# Fitting an antibody to a helical face of an anti-sigma factor antagonist

The problem with this site on the anti-sigma factor antagonist is its mixed chemistry. Leucines, a phenylalanine and several very small residues lie next to charged and polar groups. A binder has to displace water from the nonpolar surface while compensating any polar group it buries.

Target sequence: MQATMQQDGSKAIIKLSGSFTFEVHREFKQVTNSALERNDITALEIDLGDVDYMDSAALGMLLLLNERSAGRKISLVNCKGTVRSVLDIANFSKIFEIH

Starting antibody Fv: VH: QVQLVQSGAEVKKPGSSVKVSCKASGGTFSIYSIHWVRQAPGQGLEWIGRIDLLRRTTNYNQKFKGRATITADKSTSTAYMELSSLRSEDTAVYYCARDTHPSLFILAYWGQGTLVTVSS VL: QIQLTQSPSSLSASVGDRVTITCSASSSIFEIYWYQQKPGKAPKAWIYYTDYLQSGVPSRFSGSGSGTDYTLTISSLQPEDFATYYCQQQSSYTPTFGGGTKVEIK

Predicted complex (target, then binder):
């Protein structure tokens, strides 16, 4: 997995590509913590458009991110194919804004 | 609010099998992992294996491959661990545990433990 | 399989002491988890992802480390901290536990 972060005003945009699985949790933690440590970030956008595989550990990492976000809005964007199916099975639209 | 309730203590002879149950309540069962961990008297913790309920996959500590079988019944929210070919060194308290975040293995919910005594 | 070596295996300390216990991995791991266990009880999750405190854990506890070397620190030991502490890793797809560190109040 590769992860990049860009800032758009007060929003952090984190783009992921490849397989979103437990093996990449350190990279995910590092990128998301770097965003959450900034006082000028009030929302996060996680772009899953180039993620080709996502497992239940990815769900856990997203839930943990939400728990640590201190009320910041988290959006999951470009969710398609198997990624969208996994999010739907887990009923993640109750927790995240999904596009 | 998540609770894990295990079956009662068992006394077994060498060469037999034991099956311990772990019933989950107070939360969603089907997206988490259930782990089995044992602790011999006066000893530390030893991971046996897990079942990932979303993917319906199992993983075992190599030490127990061939002897341990972990299963689950989603309709009753119950996981099972069966250990065969018991030996005296299998005497231990057997715990089930559930993660708080799917497949991150942060084991915050533990059953009360099931003592399995193997004696001849 | 990644082996975790905890040090010391036991210690005695006075109320108010700073206590540090270590967990060393046989090869590099991603994160460490810590559990507290009191006699006759199931383990409790205590610290996860190296430095995040589980809900309800007092702020006198902290975790740190990376690579192969990790620590749990109690800044001012209290009587209720008497317990055995276990580290755990899961970077090898086969979670393993350290041997435990028994903390006794002098």
């Amino acid at each position: 997995m590769q992860a990049t972060m860009q800032q758009d005003g007060s929003k952090a945009i984190i783009k992921l590509s490849g397989s979103f699985t437990f093996e990449v949790h350190r990279e995910f933690k590092q990128v998301t913590n770097s965003a959450l440590e900034r006082n000028d970030i009030t929302a996060l956008e996680i772009d899953l458009g180039d993620v080709d595989y996502m497992d239940s550990a990815a769900l856990g990492m997203l839930l943990l991110l939400n728990e640590r976000s201190a009320g910041r809005k988290i959006s999951l964007v470009n969710c398609k194919g198997t990624v969208r199916s996994v999010l739907d099975i887990a009923n993640f639209s109750k927790i995240f804004e999904i596009h | 609010q998540v609770q894990l309730v295990q079956s009662g203590a068992e006394v077994k002879k060498p060469g037999s099998s034991v099956k311990v149950s772990c019933k989950a309540s107070g939360g969603t069962f089907s997206i988490y992992s259930i782990h089995w961990v044992r602790q011999a008297p006066g000893q530390g913790l030893e991971w046996i294996g897990r079942i990932d309920l979303l993917r319906r996959t199992t993983n075992y500590n190599q030490k127990f491959k061939g002897r341990a079988t972990i299963t689950a019944d989603k309709s009753t929210s119950t996981a099972y661990m069966e250990l065969s070919s018991l030996r005296s060194e299998d005497t231990a308290v057997y715990y089930c545990a559930r993660d708080t975040h799917p497949s991150l293995f942060i084991l915050a919910y533990w059953g009360q433990g099931t003592l399995v005594t193997v004696s001849s | 399989q990644i082996q975790l070596t905890q040090s010391p295996s036991s210690l005695s300390a006075s109320v108010g002491d700073r206590v540090t216990i270590t967990c060393s991995a046989s090869s590099s791991i991603f994160e460490i988890y810590w559990y507290q266990q009191k006699p006759g009880k199931a383990p409790k999750a205590w610290i996860y992802y190296t430095d995040y405190l589980q809900s309800g854990v007092p702020s006198r506890f902290s975790g740190s480390g990376s690579g192969t070397d990790y620590t749990l620190t109690i800044s001012s030991l209290q009587p209720e901290d008497f317990a055995t502490y276990y580290c755990q890793q899961q970077s090898s797809y086969t979670p393993t536990f350290g041997g435990g560190t028994k903390v006794e109040i002098k």

All structures and binding outcomes here are computed, not measured. Binder residues carry HC (heavy chain) or LC (light chain), and unprefixed residues are the target's. Numbering runs sequentially along each chain. Each design is built on, and compared with, the best so far, which I call the reference.

## 1. HC I31S and HC P102R

HC I31 in CDR-H1 has no consistent partner, while HC P102 in CDR-H3 rests on S56, L59, G60 and L63. As a result of these mutations, much of the predicted affinity is lost. No reliable pose emerges. A long, charged arginine plausibly fits this largely nonpolar helix badly, though the serine may contribute.

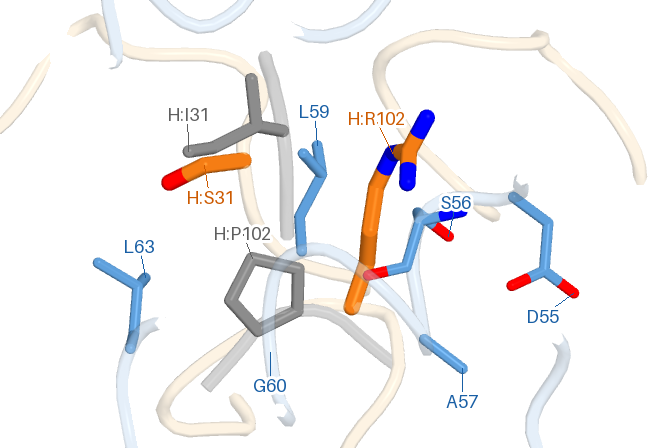
HC P102R and HC I31S overlaid on the reference pose near S56, L59, G60 and L63, with old side chains gray, new ones orange and target residues blue. Each close-up shows one of several predicted models, with close polar atoms joined by dashes; only those that persist from model to model count as bonds in the text.

## 2. HC L54E and LC E31H

HC L54 in CDR-H2 touches S56. LC E31 in CDR-L1 lies against H25 and forms a salt bridge with K29. The computed verdict on this variant is strongly detrimental. Its placement is uncertain, but giving up both a nonpolar contact and an ion pair could explain the drop.

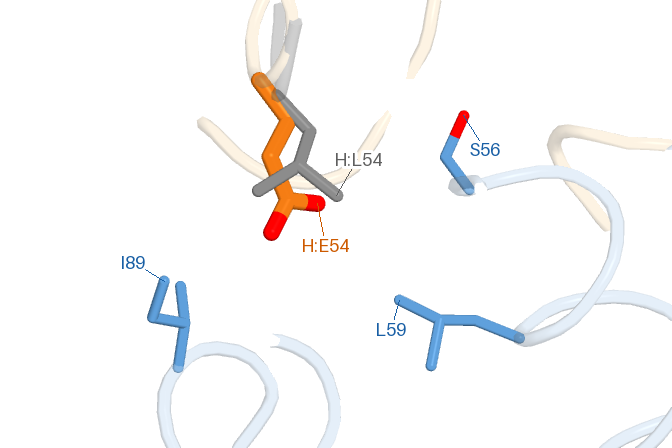
HC L54E overlaid on the reference pose beside S56, L59 and I89.

## 3. LC E31Y and LC Y52W

LC E31 again starts out paired with K29. LC Y52 in CDR-L2 leans on K29 and R68 and hydrogen-bonds to N33 and R68. The predicted effect on binding: probable impairment. The complex is too uncertain to read contacts from. Tyrosine cannot replace the glutamate's charge, and tryptophan may be awkward among these polar partners.

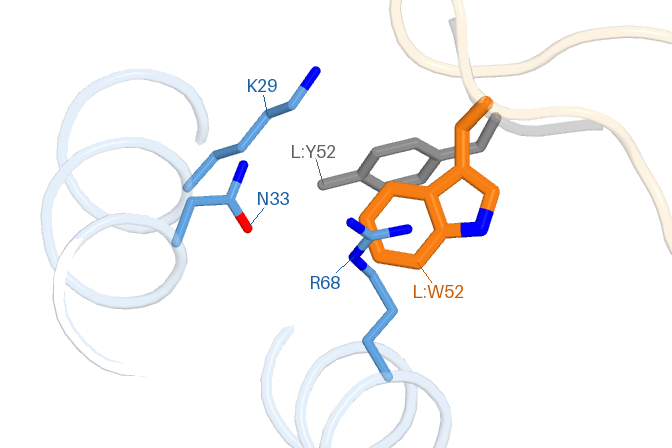
LC Y52W superimposed on the reference pose with K29, N33 and R68.

## 4. HC R55M and HC P102H

HC R55 in CDR-H2 contacts D55, and HC P102 covers the helix around G60. Under this variant, the interaction is expected to be essentially unaffected, so the reference stays. Methionine only grazes S56, and histidine brushes S56, A57, G60 and L63. Either both are tolerated, or a gain at one position masks a loss at the other.

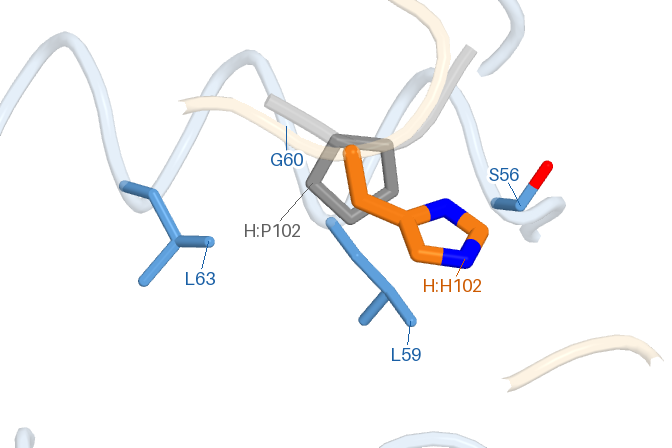
HC P102H with S56, L59, G60 and L63.

## 5. HC H101K and HC P102L

HC H101 sits on G60, L63 and L64, sharing that helix with HC P102. Applied together, the mutations yield a looser predicted binder. There is no dependable pose to inspect. Replacing two neighbouring rings with flexible side chains may cost CDR-H3 its shape.

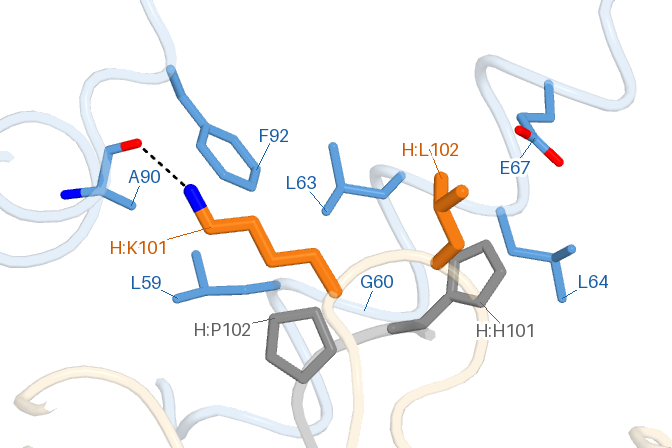
HC H101K and HC P102L near L59, G60, L63, L64 and E67.

## 6. HC R55F and LC Y52F

HC R55 touches only D55, while LC Y52 contacts K29 and hydrogen-bonds to N33 and R68. Predicted binding after these mutations is far better than the reference's, and both are carried forward.

HC F55 now lies against D55, S56 and V86. LC F52 stays on K29 and R68 but loses the hydrogen bonds. Added nonpolar contact at V86 is the likelier source of the gain, although neither mutation is tested alone.

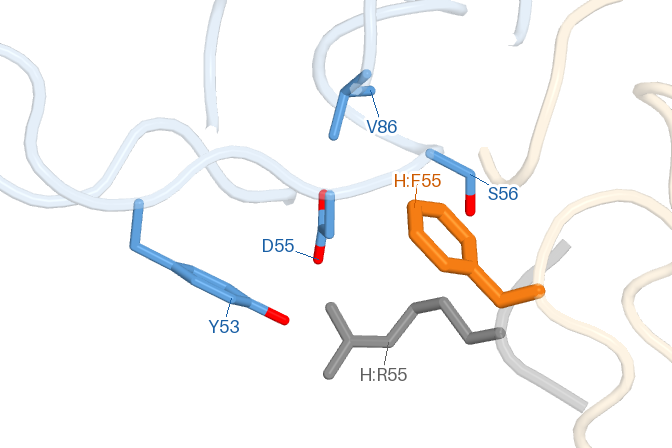
HC R55F among Y53, D55, S56 and V86.

## 7. LC Y49F and LC F52Y

LC Y49 in CDR-L2 contacts H25, K29 and L64, with a backbone hydrogen bond to K29. LC F52 rests on K29 and R68. With these mutations, predicted affinity is gained, and this design becomes the reference.

LC F49 keeps the same contacts, while LC Y52 recovers its hydrogen bond to N33. That bond may explain the gain, but its effect cannot be separated from removing the other hydroxyl.

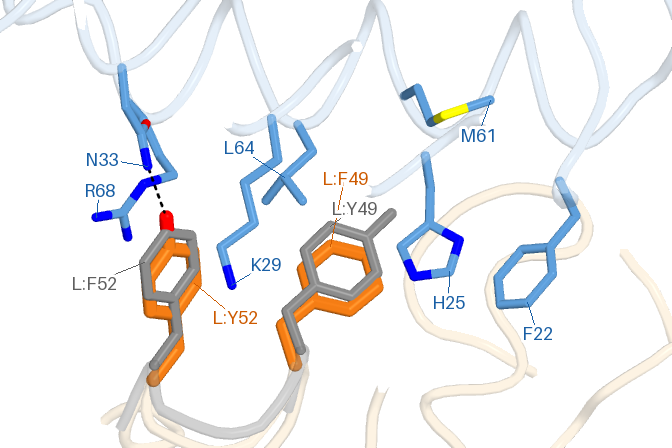
LC Y49F and LC F52Y with H25, K29, N33, L64 and R68.

## 8. LC E31H and LC F49L

LC E31 touches H25 and pairs with K29, and LC F49 spans H25, K29 and L64. The modelled verdict is detrimental. Histidine hydrogen-bonds to H25 and touches R26, but the salt bridge is gone. Leucine reaches F22 and H25 while leaving L64. The lost ion pair and ring probably outweigh the additions, including a contact between LC Y93 and A57.

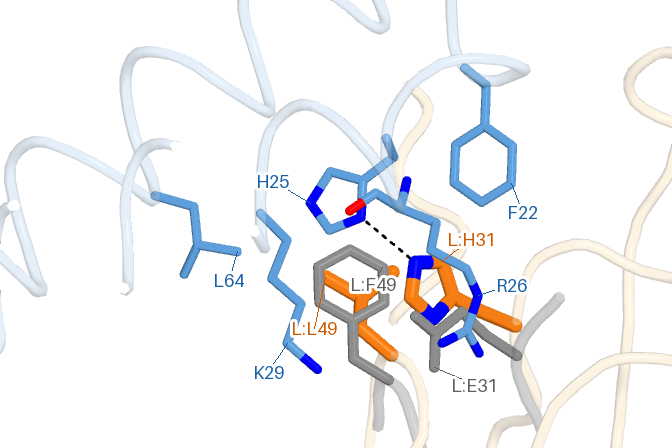
LC F49L and LC E31H near F22, H25, R26, K29 and L64.

## 9. HC P102D and LC Y52E

HC P102 lies on the helix from S56 to L63, and LC Y52 engages K29, N33 and R68. The prediction for this pair: probable impairment, and a large one. No trustworthy pose results. Burying aspartate against leucines should be costly, and glutamate, despite its basic neighbours, lacks tyrosine's broad packing surface.

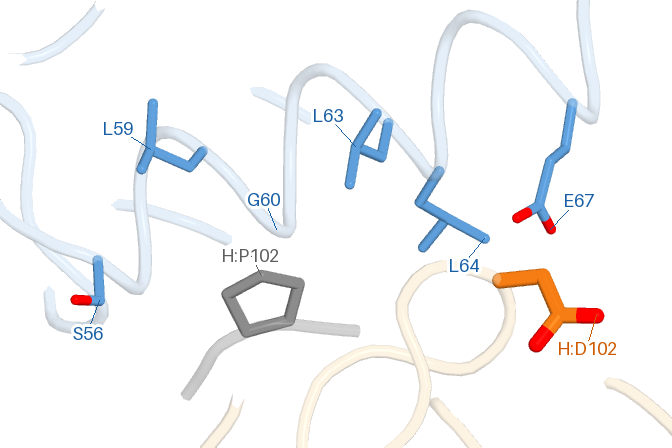
HC P102D overlaid on the reference pose by S56, L59, G60 and L63.

## 10. HC D52G and LC Y33A

HC D52 in CDR-H2 hydrogen-bonds to S56, while LC Y33 in CDR-L1 just skims F22. In this variant, the interaction is predicted to be strongly disfavoured.

Neither replacement holds a target contact, and HC F55 comes away from D55 and S56, although HC S103 gains a hydrogen bond to S56. The original side chains may brace their neighbours, mattering more than their sparse contacts suggest.

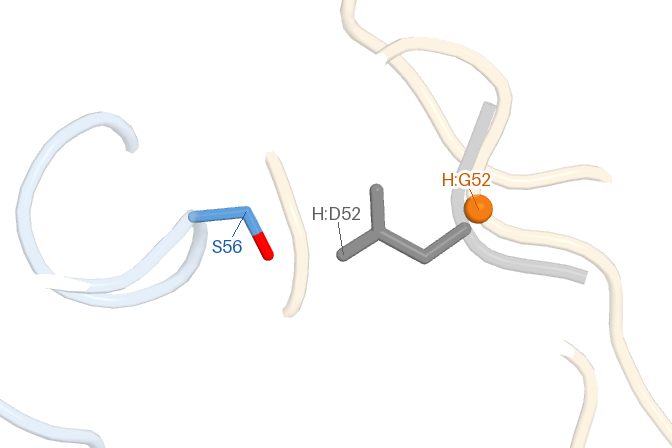
HC D52G beside S56.

## 11. HC S103Y and HC L104Y

In CDR-H3, HC S103 touches S56 and A57, and HC L104 nestles among F22, A57, G60, M61 and L64. The two tyrosines yield a much looser binder in the prediction. HC Y103 keeps only S56, HC Y104 keeps only F22 and G60, and HC P102 loses L59 and G60. The bulky rings seem to prop the loop off the helix.

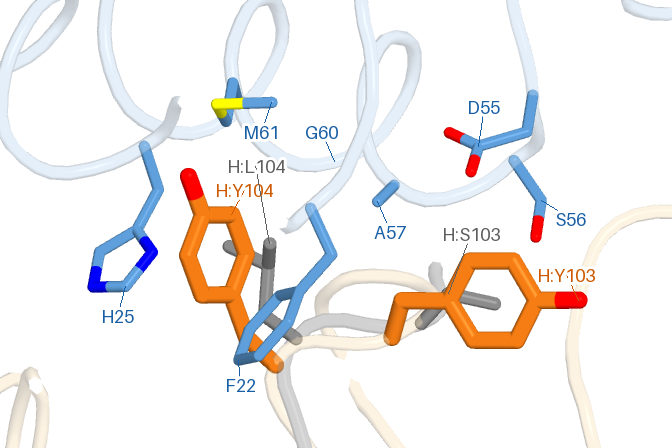
HC S103Y and HC L104Y with F22, S56, A57, G60 and M61.

## 12. LC F49Y and LC P95S

LC F49 contacts H25, K29 and L64, whereas LC P95 in CDR-L3 has no stable target contact. Computed binding after these mutations is better than the reference's, so both are kept.

LC Y49 adds contact with F22 and a hydrogen bond to H25, losing the backbone bond to K29. Elsewhere, LC Y93 reaches A57, LC F30 reaches F22, and HC S103 hydrogen-bonds to S56. LC S95 stays off the target, so any contribution is presumably indirect, through loop shape.

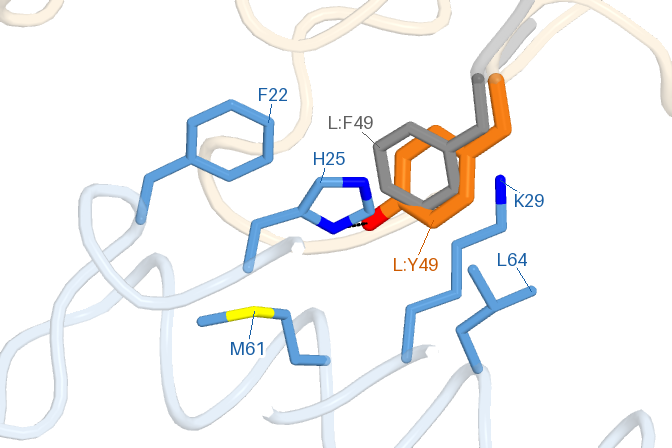
LC F49Y among F22, H25, K29, M61 and L64.

## 13. HC L104I and LC F30R

HC L104 occupies the patch around F22 and M61, and LC F30 in CDR-L1 lies on F22 and E23. As a result of the pair, modelled affinity is lost.

Arginine makes salt bridges to E23 and E27, but isoleucine misses M61, and HC S103 loses its bond to S56. Exposed ion pairs often earn little, perhaps too little here to offset the lost ring and the altered branching.

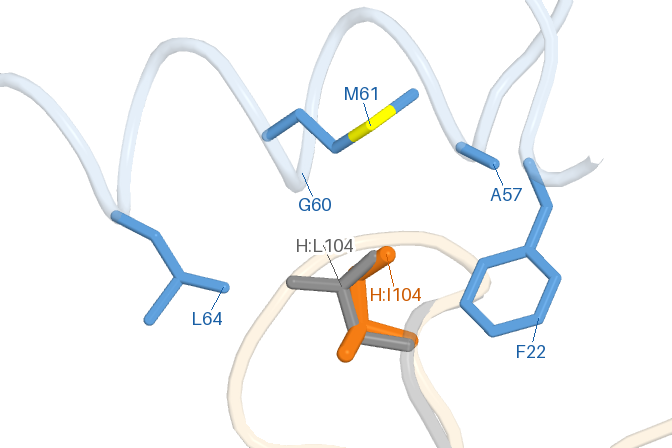
HC L104I with F22, A57, G60, M61 and L64.

## 14. HC H101E and LC D51K

In this reference, HC H101 hydrogen-bonds to E67 besides touching G60, L63 and L64. LC D51 in CDR-L2 has no persistent partner. The predicted verdict is detrimental.

Glutamate keeps the packing but puts a negative charge beside E67, which likely repels it. Lysine finds no partner. HC L54 also loses I89, and LC F30 loses F22 and E23.

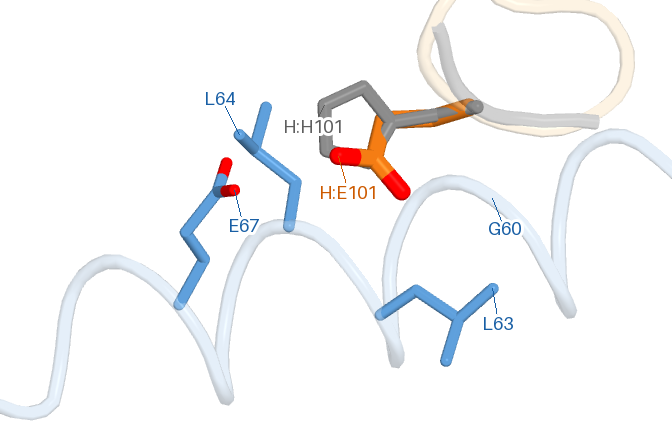
HC H101E near G60, L63, L64 and E67.

## 15. HC P102F and LC E31D

HC P102 covers S56, L59, G60 and L63. LC E31 touches and hydrogen-bonds to H25 while pairing with K29. The computed effect on binding: probable impairment.

Phenylalanine extends to A90 and F92, aspartate keeps both polar interactions, and LC D51 pairs with K29. However, aspartate no longer packs against H25, HC H101 loses G60, HC L104 loses L64, and HC I31 loses A90. These mixed changes don't clearly explain the result, though the larger ring may displace its neighbours.

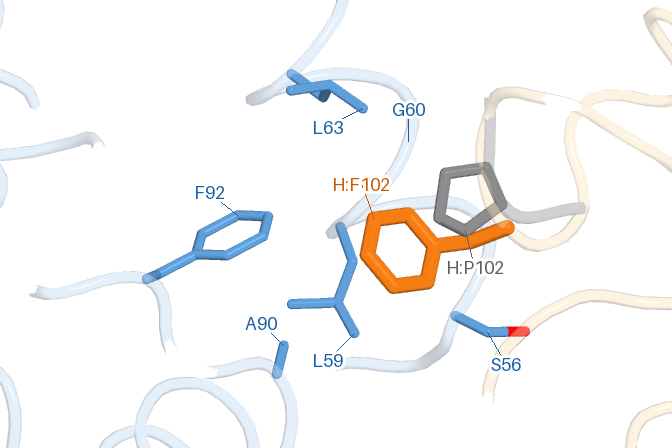
HC P102F with S56, L59, G60, L63, A90 and F92.

## 16. HC L53T and HC L104P

HC L53 in CDR-H2 makes no lasting contact, while HC L104 meets F22, A57, G60, M61 and L64. Under this variant, the interaction is expected to be heavily disfavoured.

The pose shifts, proline retains only G60 and L64, and HC H101 loses G60, L64 and its bond to E67. Threonine remains unengaged. Proline probably both underfills the patch and distorts the loop.

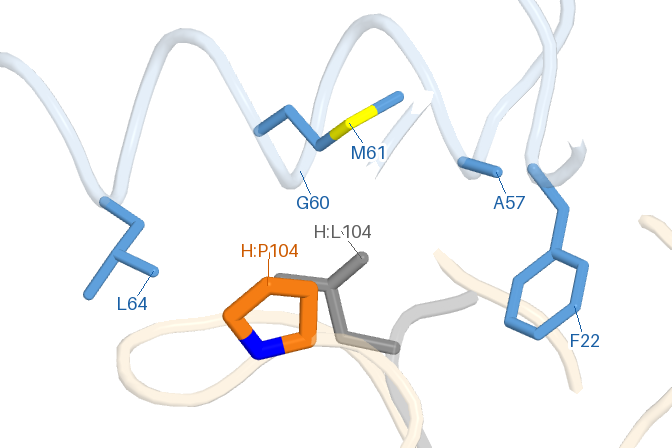
HC L104P with F22, A57, G60, M61 and L64.

## The final design and what this target wants

Design 12 ranks best overall, with predicted binding far better than the start's. Because both CDR-L2 tyrosines end up restored, it differs from the start only by HC R55F and LC P95S.

Final sequence: VH: QVQLVQSGAEVKKPGSSVKVSCKASGGTFSIYSIHWVRQAPGQGLEWIGRIDLLFRTTNYNQKFKGRATITADKSTSTAYMELSSLRSEDTAVYYCARDTHPSLFILAYWGQGTLVTVSS VL: QIQLTQSPSSLSASVGDRVTITCSASSSIFEIYWYQQKPGKAPKAWIYYTDYLQSGVPSRFSGSGSGTDYTLTISSLQPEDFATYYCQQQSSYTSTFGGGTKVEIK

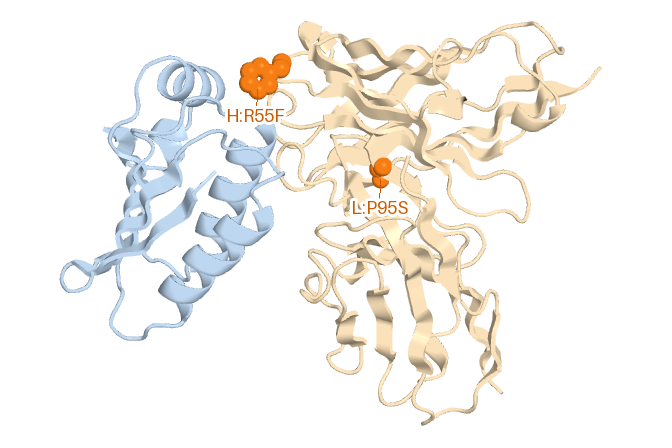
The whole final complex, with the target pale blue, the binder pale orange, and the side chains that differ from the start as orange spheres.

The predictions favour a compact CDR-H3 lying close to the helix around G60. That means leucine at HC 104 for the F22 and M61 patch, a small serine at HC 103, proline at HC 102 and histidine at HC 101 beside E67. Histidine at HC 102 appears tolerable in one pairing. In CDR-H2, they favour aspartate at HC 52 to hydrogen-bond with S56, and phenylalanine at HC 55 to reach V86.

On the polar side, they favour glutamate at LC 31 opposite K29, and tyrosines at LC 49 and LC 52, which combine ring packing with hydrogen bonds to H25 and N33.

Every design changes two residues, so advice on single positions is inference. With that caveat, the predictions argue against charge at HC 102, an acid near E67, bulky rings at HC 103 and HC 104, proline at HC 104, and trimming HC D52 and LC Y33 together. They also argue for checking the neighbours whenever a mutation adds contacts, since the rest of the interface may loosen in exchange.